# Nanobody variants against a DUF488 domain-containing protein

The starting design was a nanobody (VHH) that sat against a largely helical patch of its target, a DUF488 domain-containing protein, mainly through CDR2 and CDR3.

Target sequence: MDDAVRVRRVYDPPEEVDGTRVLVDRLWPRGISKERAAVDVWAKDVTPSKELRSWYHQDPEGRHDGFVDRYRTELGDPAHTRAVDELAGLLGAGGPVTLVTAVKDVADSHVPVLVDHLEHLARRR

Starting binder sequence: QVQLQESGGGLVQPGGSLRLSCAASGFTISDAYMSWVRQAPGEGREWVSYISIYQLITIYARSVKGRFTIARDNVKNTLYLLMDSLKSDDTAVYYCARLANPYIEWSNVDHWGQGTQVTVSS

Predicted starting complex, target first:
Amino acid sequence: MDDAVRVRRVYDPPEEVDGTRVLVDRLWPRGISKERAAVDVWAKDVTPSKELRSWYHQDPEGRHDGFVDRYRTELGDPAHTRAVDELAGLLGAGGPVTLVTAVKDVADSHVPVLVDHLEHLARRR
Amino acid sequence: QVQLQESGGGLVQPGGSLRLSCAASGFTISDAYMSWVRQAPGEGREWVSYISIYQLITIYARSVKGRFTIARDNVKNTLYLLMDSLKSDDTAVYYCARLANPYIEWSNVDHWGQGTQVTVSS
């Protein structure tokens, strides 16, 4: 199975190698139109819950490890599982999938947690 | 017994439009992962489009993106493929396909329609 999951910022110019561009932010990114972002899928339902985001933003530096653990747990609940399964189904559909986000520091965001989860599901296929 | 029946194919000139229909019976179409597949003469099968259940994700082959639209009509229990700006390369038999799960793999197709011929020629 070829690992075709890529991560880019939504503000970076679209590339043909991006394939299917999936926005994994809860809100539409500021300052960019749908045409310019070239977003094919807006996967709002895979994102951290409102409650988790509110909790995390009270103390991001102190709560990052807790955020990772809680989001990983959320990805396993029924509502997230349905959305995550549909996103995972795109992997191996004959083209690359690129997750896009407006987050400045992708490495410290929810995105690596989501990527790890998707890759785990793909290995179980 | 699950059945899928395609219609709407035909002969069109390049640049023309067609709407393919897939009437579903034996299940509710909004509860299924659905796809359009085509096969040109002498070629293998090609995924054309797909629609999911919960997030309503729609995916298109690169060759048809921006020209084709997949849609469901839940009242008529029918899947559609709206095809605009048709090219000779779109000539194929088009099949409606139901997938058992959201993974877009040939082994996951549990029901096929009979196919409808689309011919694009001047």
């Amino acid at each position: 199975m070829d690992d075709a999951v890529r991560v880019r910022r939504v503000y970076d110019p679209p590339e043909e190698v991006d394939g299917t561009r999936v926005l994994v932010d809860r809100l539409w990114p500021r300052g960019i139109s749908k045409e310019r972002a070239a977003v094919d899928v807006w996967a709002k339902d895979v994102t951290p819950s409102k409650e988790l985001r509110s909790w995390y933003h009270q103390d991001p530096e102190g709560r990052h490890d807790g955020f990772v653990d809680r989001y990983r747990t959320e990805l396993g609940d029924p509502a997230h599982t349905r959305a995550v399964d549909e996103l995972a189904g795109l992997l191996g559909a004959g083209g690359p999938v690129t997750l896009v986000t407006a987050v400045k520091d992708v490495a410290d965001s929810h995105v690596p947690v989501l990527v790890d989860h998707l890759e785990h599901l793909a290995r179980r296929r | 017994q699950v059945q899928l029946q395609e219609s709407g194919g035909g002969l069109v000139q390049p640049g023309g439009s067609l709407r393919l229909s897939c009437a579903a019976s034996g299940f509710t179409i909004s509860d299924a992962y659905m796809s359009w597949v085509r096969q040109a003469p002498g070629e293998g099968r090609e995924w054309v489009s797909y629609i999911s259940i919960y997030q309503l994700i729609t995916i298109y082959a690169r060759s048809v993106k921006g020209r084709f639209t997949i849609a469901r009509d839940n009242v008529k229990n029918t899947l559609y493929l709206l095809m605009d700006s048709l090219k000779s390369d779109d000539t194929a038999v088009y099949y409606c396909a139901r997938l058992a799960n959201p993974y877009i793999e040939w082994s996951n197709v549990d029901h096929w329609g009979q196919g409808t011929q689309v011919t694009v020629s001047s």

All structures, and all judgments of whether a mutation strengthened, weakened or preserved binding, were computed rather than measured. Residues are numbered sequentially along each chain, not by an antibody scheme.

Target Glu86 lay at the center of the starting interface, hydrogen-bonded to the binder's Tyr33 and Ser52 and to its backbone at positions 53 to 55. Beside it, binder Ile57 and Ile59 rested on target Leu90. In CDR3, Pro102, Tyr103 and Ile104 followed the target helix from Asp85 to Ala93. Salt bridges joined binder Lys65 to target Asp40 and binder Glu105 to target Arg125.

## Ile53→Phe/Tyr54→Trp

The first design enlarged two CDR2 residues. Ile53 had reached target Glu86 only through its backbone, while Tyr54 also lay against target Arg82 and Glu86. Predicted binding was much stronger, and this design became the incumbent.

Phe53 now leaned on target Arg82, and Trp54 covered target Arg82 and Ala83 while hydrogen-bonding to Asp45. Binder Gln55 gained a hydrogen bond to target Glu86, and binder Ile57 reached target Leu87. The binder gave up its Tyr33 hydrogen bond, Lys65 salt bridge and Ile104 contact. The larger rings probably buried more surface, although their contributions were not separated.

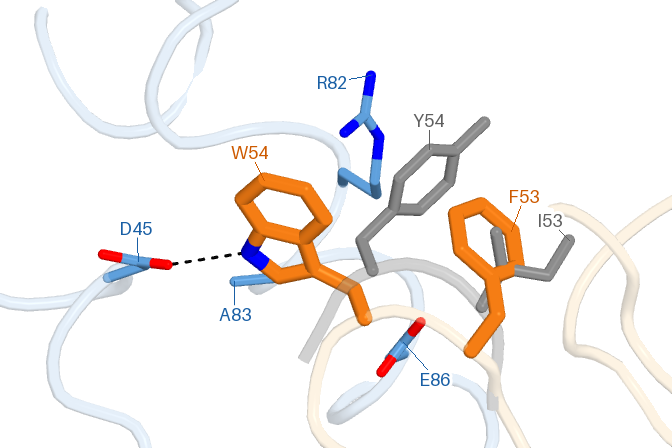
Ile53→Phe/Tyr54→Trp, with old side chains in gray, new ones in orange, and target Asp45, Arg82, Ala83 and Glu86 in blue. Each close-up shows one of several predicted models, with close polar atoms joined by dashes; a bond that most other predictions lack is treated as absent in the text.

## Asn101→Arg

Asn101 in CDR3, which had no consistent contact with the target, became arginine. The calculation favored the mutation, and it was carried forward. Arg101 made no lasting contact either, so the contacts do not explain the gain.

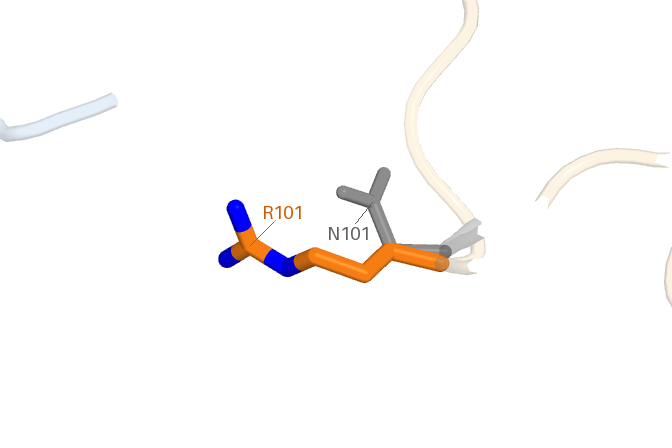
Asn101→Arg, with no target residue near enough to be drawn.

## Tyr33→His

Histidine replaced Tyr33 in CDR1, which rested against target Glu86. This was computed to be highly unfavorable, and the incumbent stayed. The variant could not be placed reliably on the target; its smaller, more polar ring may have covered Glu86 less well.

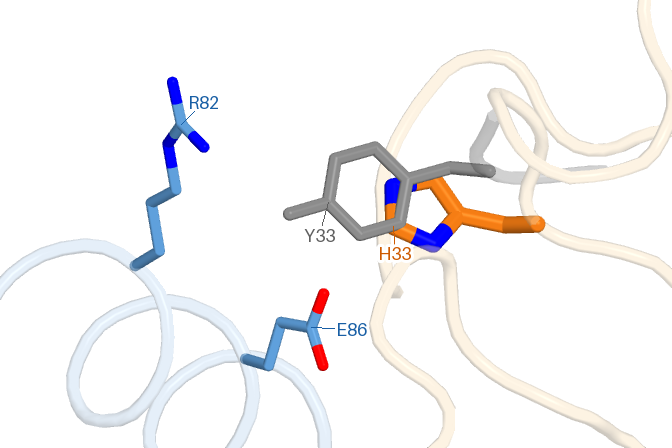
Tyr33→His beside target Arg82 and Glu86.

## Gln55→Met

Binder Gln55, which touched target Ala43 and Ala83 and hydrogen-bonded to Glu86 and the Ala83 backbone, was changed to methionine. The mutation was expected to help, and the design became the new incumbent.

Met55 gave up the side-chain hydrogen bonds, kept the backbone bond to target Glu86, and extended its packing to target Val41 and Leu87. Binder Phe53 also regained its backbone bond to Glu86, which had lapsed. The target's valine, alanines and leucine form a nonpolar patch, which probably suited a flexible hydrophobic chain better than an amide that must shed water.

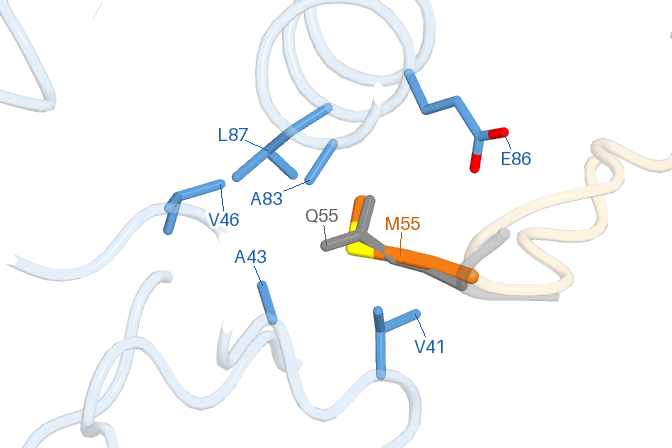
Gln55→Met among target Val41, Ala43, Ala83, Glu86 and Leu87.

## Ile57→Lys/Pro102→His

Lysine replaced binder Ile57, which contacted target Val41, Glu86 and Leu90, and histidine replaced binder Pro102, which sat on target Asp85 and Glu86. Predicted binding fell far below the incumbent's, and no dependable binding arrangement emerged. A charge on nonpolar surface, the loss of proline's rigidity, or both could have been responsible.

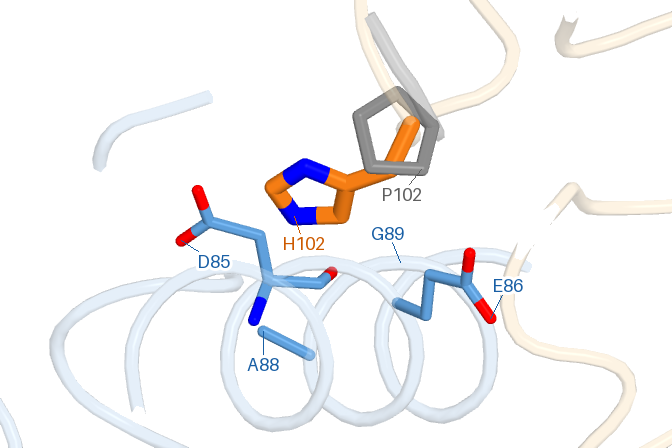
Pro102→His, overlaid on the earlier design's pose, near target Asp85, Glu86, Ala88 and Gly89.

## Ser52→Asn

Binder Ser52, which both touched and hydrogen-bonded to target Glu86, became asparagine. The calculation strongly disfavored the design, and it was set aside. The binder's placement was uncertain. Asparagine can also donate hydrogen bonds, but it may have been too bulky so close to the carboxylate.

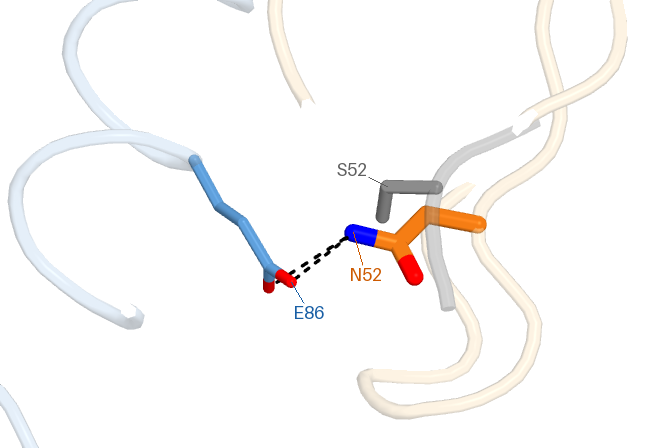
Ser52→Asn next to target Glu86.

## Trp54→Val/Ile57→Leu

Valine replaced binder Trp54, the hydrogen-bond partner of target Asp45, and leucine replaced binder Ile57 on target Val41, Glu86 and Leu90. The pair was expected to hurt binding and was not kept.

Leu57 touched the same residues as isoleucine had. Val54 met target Arg82, Ala83 and Glu86 but could not bond to Asp45. That points toward the missing indole, although leucine's different shape may also have mattered.

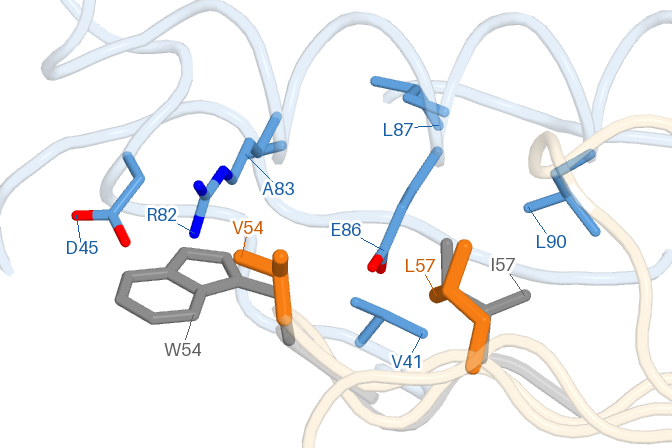
Trp54→Val/Ile57→Leu with target Val41, Asp45, Arg82, Ala83, Glu86 and Leu90.

## Trp54→Phe/Met55→His

This design put phenylalanine in place of binder Trp54, beside target Asp45, Arg82 and Ala83, and histidine in place of binder Met55 on the nonpolar patch. It was computed to be far less favorable than the incumbent.

Phe54 touched target Asp45 without hydrogen-bonding to it. His55 kept methionine's neighbors and added a hydrogen bond to target Glu86. The lost indole bond and a rigid, polar ring on the patch are both plausible costs.

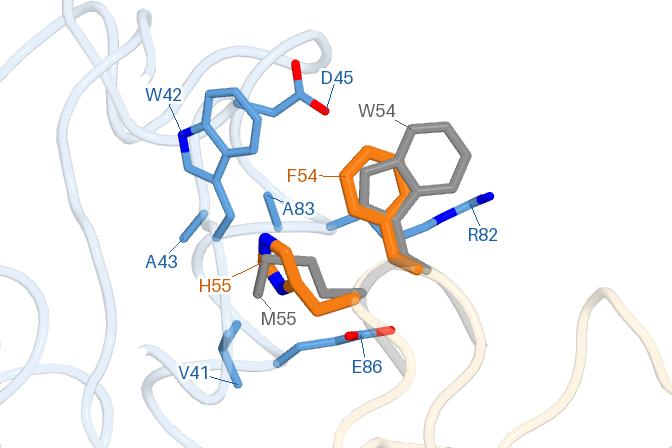
Trp54→Phe/Met55→His with target Val41, Ala43, Asp45, Arg82, Ala83 and Glu86.

## Met55→Gly/Ile57→Asp

Binder Met55 and Ile57, which together covered target Val41, Leu87 and Leu90, became glycine and aspartate. Predicted binding was much weaker, leaving the incumbent in place. No trustworthy complex was obtained. The pair probably stripped away hydrophobic packing while bringing a negative charge close to target Glu86.

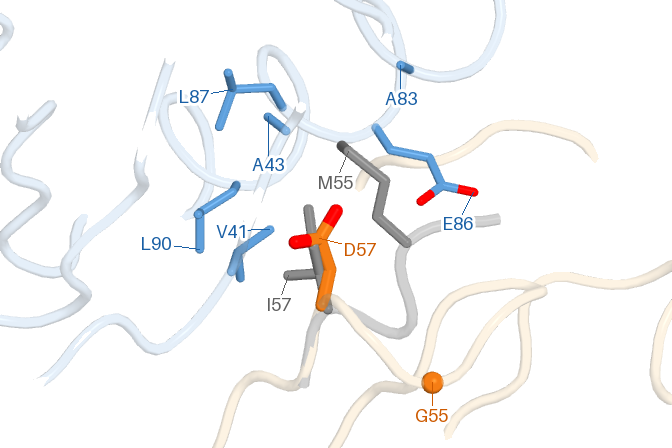
Met55→Gly/Ile57→Asp, overlaid on the earlier design's pose, with target Val41, Ala43, Ala83, Glu86, Leu87 and Leu90.

## Ile57→Asn

Binder Ile57, bridging target Val41, Glu86 and Leu90, was changed on its own to asparagine. The mutation was strongly disfavored by the calculation and was dropped. Asn57 reached only target Val41, and binder Phe53 lost its backbone bond to target Glu86. Since asparagine is not much smaller than isoleucine, polarity was the likelier problem.

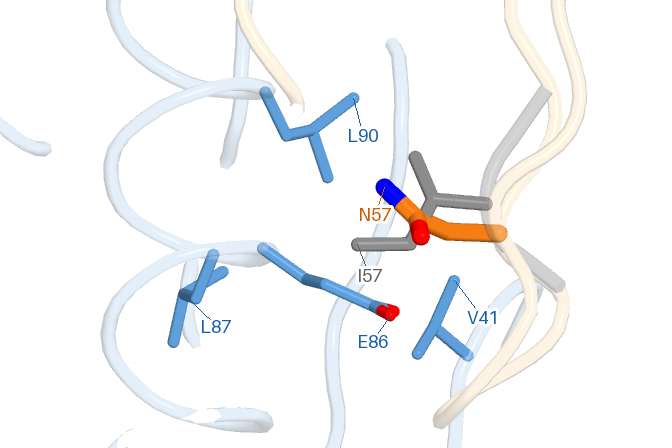
Ile57→Asn facing target Val41, Glu86, Leu87 and Leu90.

## Phe53→Arg

Arginine replaced binder Phe53, whose ring lay against target Arg82. Binding was predicted to be weaker than the incumbent's.

Arg53 kept only the backbone bond to target Glu86. Its neighbor Trp54 gained packing against Glu86 but lost target Asp45 and Ala83. Repulsion between the two arginines may have unsettled this part of the loop.

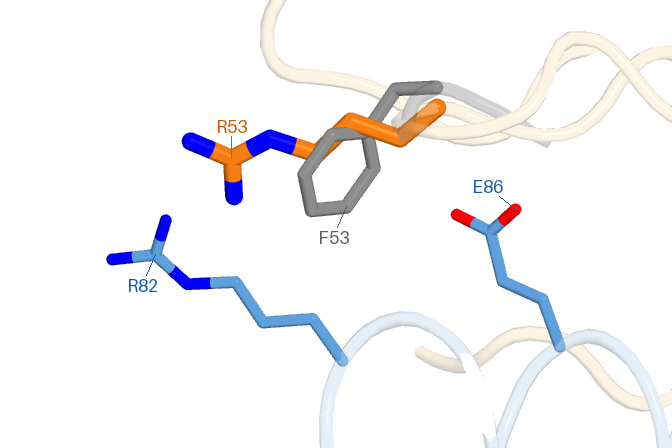
Phe53→Arg near target Arg82 and Glu86.

## Met55→Thr/Tyr103→Asp

Threonine replaced binder Met55 on the nonpolar patch, and aspartate replaced binder Tyr103, which lay over target Ala88, Gly89 and Arg125. The combination was computed to be unfavorable, so the incumbent remained.

Thr55 added a hydrogen bond to target Glu86 but packed only against Ala83, while Asp103 merely grazed target Gly89. Binder Tyr33 recovered its hydrogen bond to Glu86, and binder Ile59 lost contact with target Ala93. The added polar bonds apparently did not repay the lost packing.

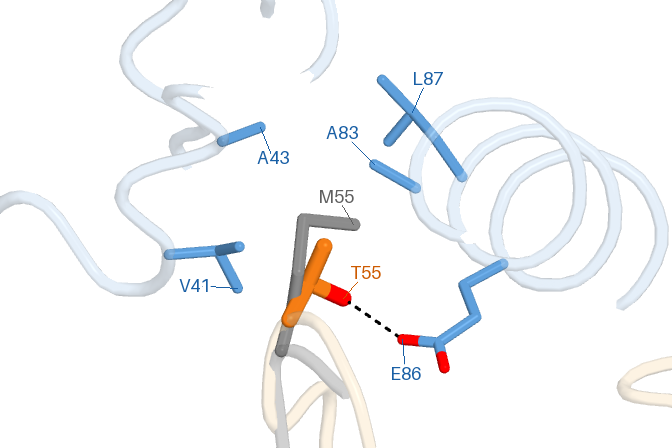
Met55→Thr with target Val41, Ala43, Ala83, Glu86 and Leu87.

## Ser52→Gly

Glycine removed the side chain through which binder Ser52 hydrogen-bonded to target Glu86. The calculation disfavored this mutation, and it was not adopted. Gly52 only brushed the glutamate. Together with the asparagine design, this suggested that the position needs a side chain both small and able to donate a hydrogen bond.

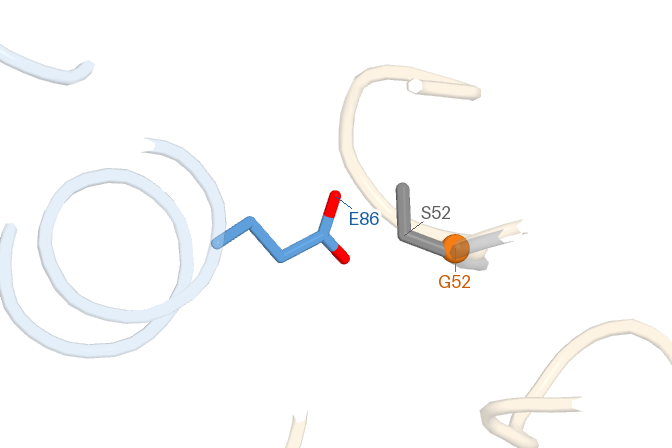
Ser52→Gly beside target Glu86.

## Tyr33→Arg

Binder Tyr33, flanking target Glu86, became arginine. This was expected to hurt greatly, and the incumbent was retained. Despite the opposite charge offered to the glutamate, the binder found no well-defined position. As with histidine, tyrosine's broad ring may have been hard to replace.

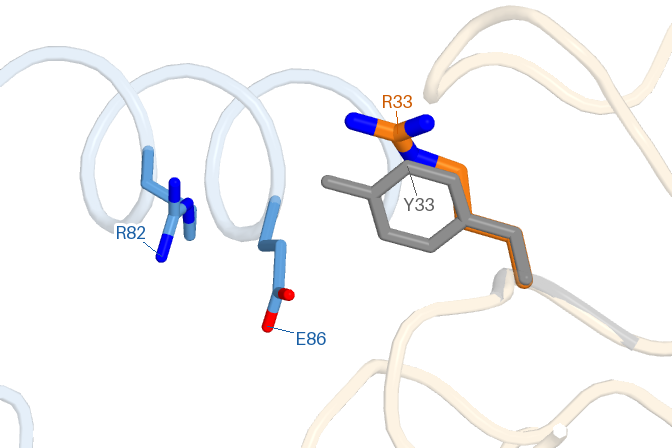
Tyr33→Arg, overlaid on the earlier design's pose, near target Arg82 and Glu86.

## Ile57→Arg

Arginine took the place of binder Ile57 against target Val41, Glu86 and Leu90. Predicted binding dropped sharply relative to the incumbent, and the complex could not be modeled with confidence. Any attraction to Glu86 was probably outweighed by placing a long, charged group on nonpolar surface.

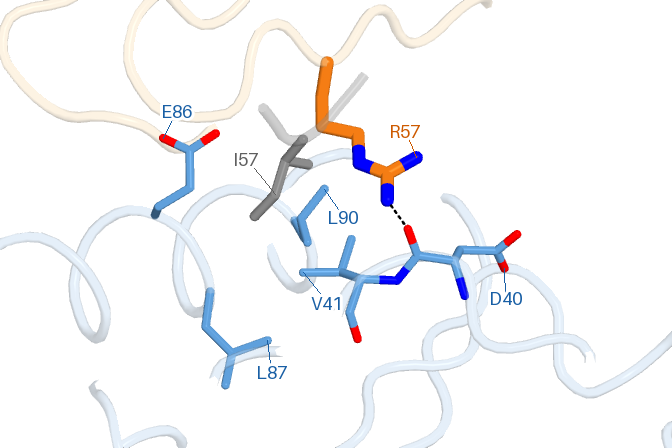
Ile57→Arg with target Asp40, Val41, Glu86, Leu87 and Leu90.

## Ile57→Pro/Tyr103→Glu

Proline replaced binder Ile57 by target Val41 and Leu90, and glutamate replaced binder Tyr103 by target Ala88, Gly89 and Arg125. The pair was computed to be very unfavorable and was not carried forward. Its binding geometry was unresolved. Proline may have distorted CDR2, and glutamate may have been a poor substitute for an aromatic ring lying on the helix.

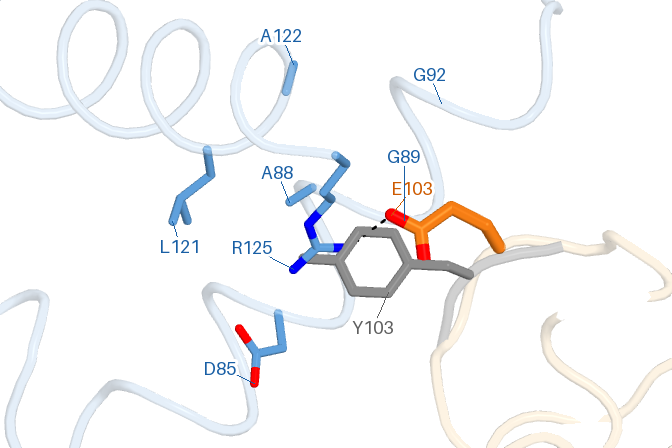
Tyr103→Glu near target Asp85, Ala88, Gly89 and Arg125.

## Ile53→Phe/Tyr54→Trp/Gln55→Met/Asn101→Arg

The best design overall carried these four mutations. Its predicted binding was much stronger than that of the starting design, and its interface was modeled with confidence.

Final binder sequence: QVQLQESGGGLVQPGGSLRLSCAASGFTISDAYMSWVRQAPGEGREWVSYISFWMLITIYARSVKGRFTIARDNVKNTLYLLMDSLKSDDTAVYYCARLARPYIEWSNVDHWGQGTQVTVSS

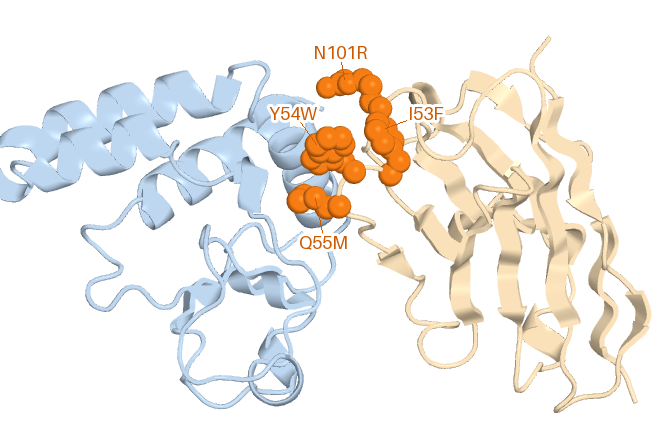
The final complex, with the target in pale blue, the binder in pale orange, and side chains that differ from the start as orange spheres.

The predictions favored a binder that encloses target Glu86, using the small hydroxyl of Ser52, the backbone of positions 53 to 55, and the ring of Tyr33. Around that polar center they favored hydrophobic side chains: Phe53 against target Arg82, Met55 across target Val41, Ala43, Ala83 and Leu87, and Ile57 on target Val41 and Leu90.

Binder Trp54, bonded to target Asp45, and binder Pro102 and Tyr103 along the helix also appeared worth keeping, although they were changed only alongside other mutations. Binder Arg101 was favored without an evident contact. The binder's Ile59 packing and Glu105 salt bridge were present in the final design but went untested.

The predictions argued against polar or charged residues at binder position 57, arginine at 33 or 53, histidine at 33, and enlarging or removing the side chain at 52. They also disfavored designs that traded nonpolar coverage for extra hydrogen bonds to target Glu86.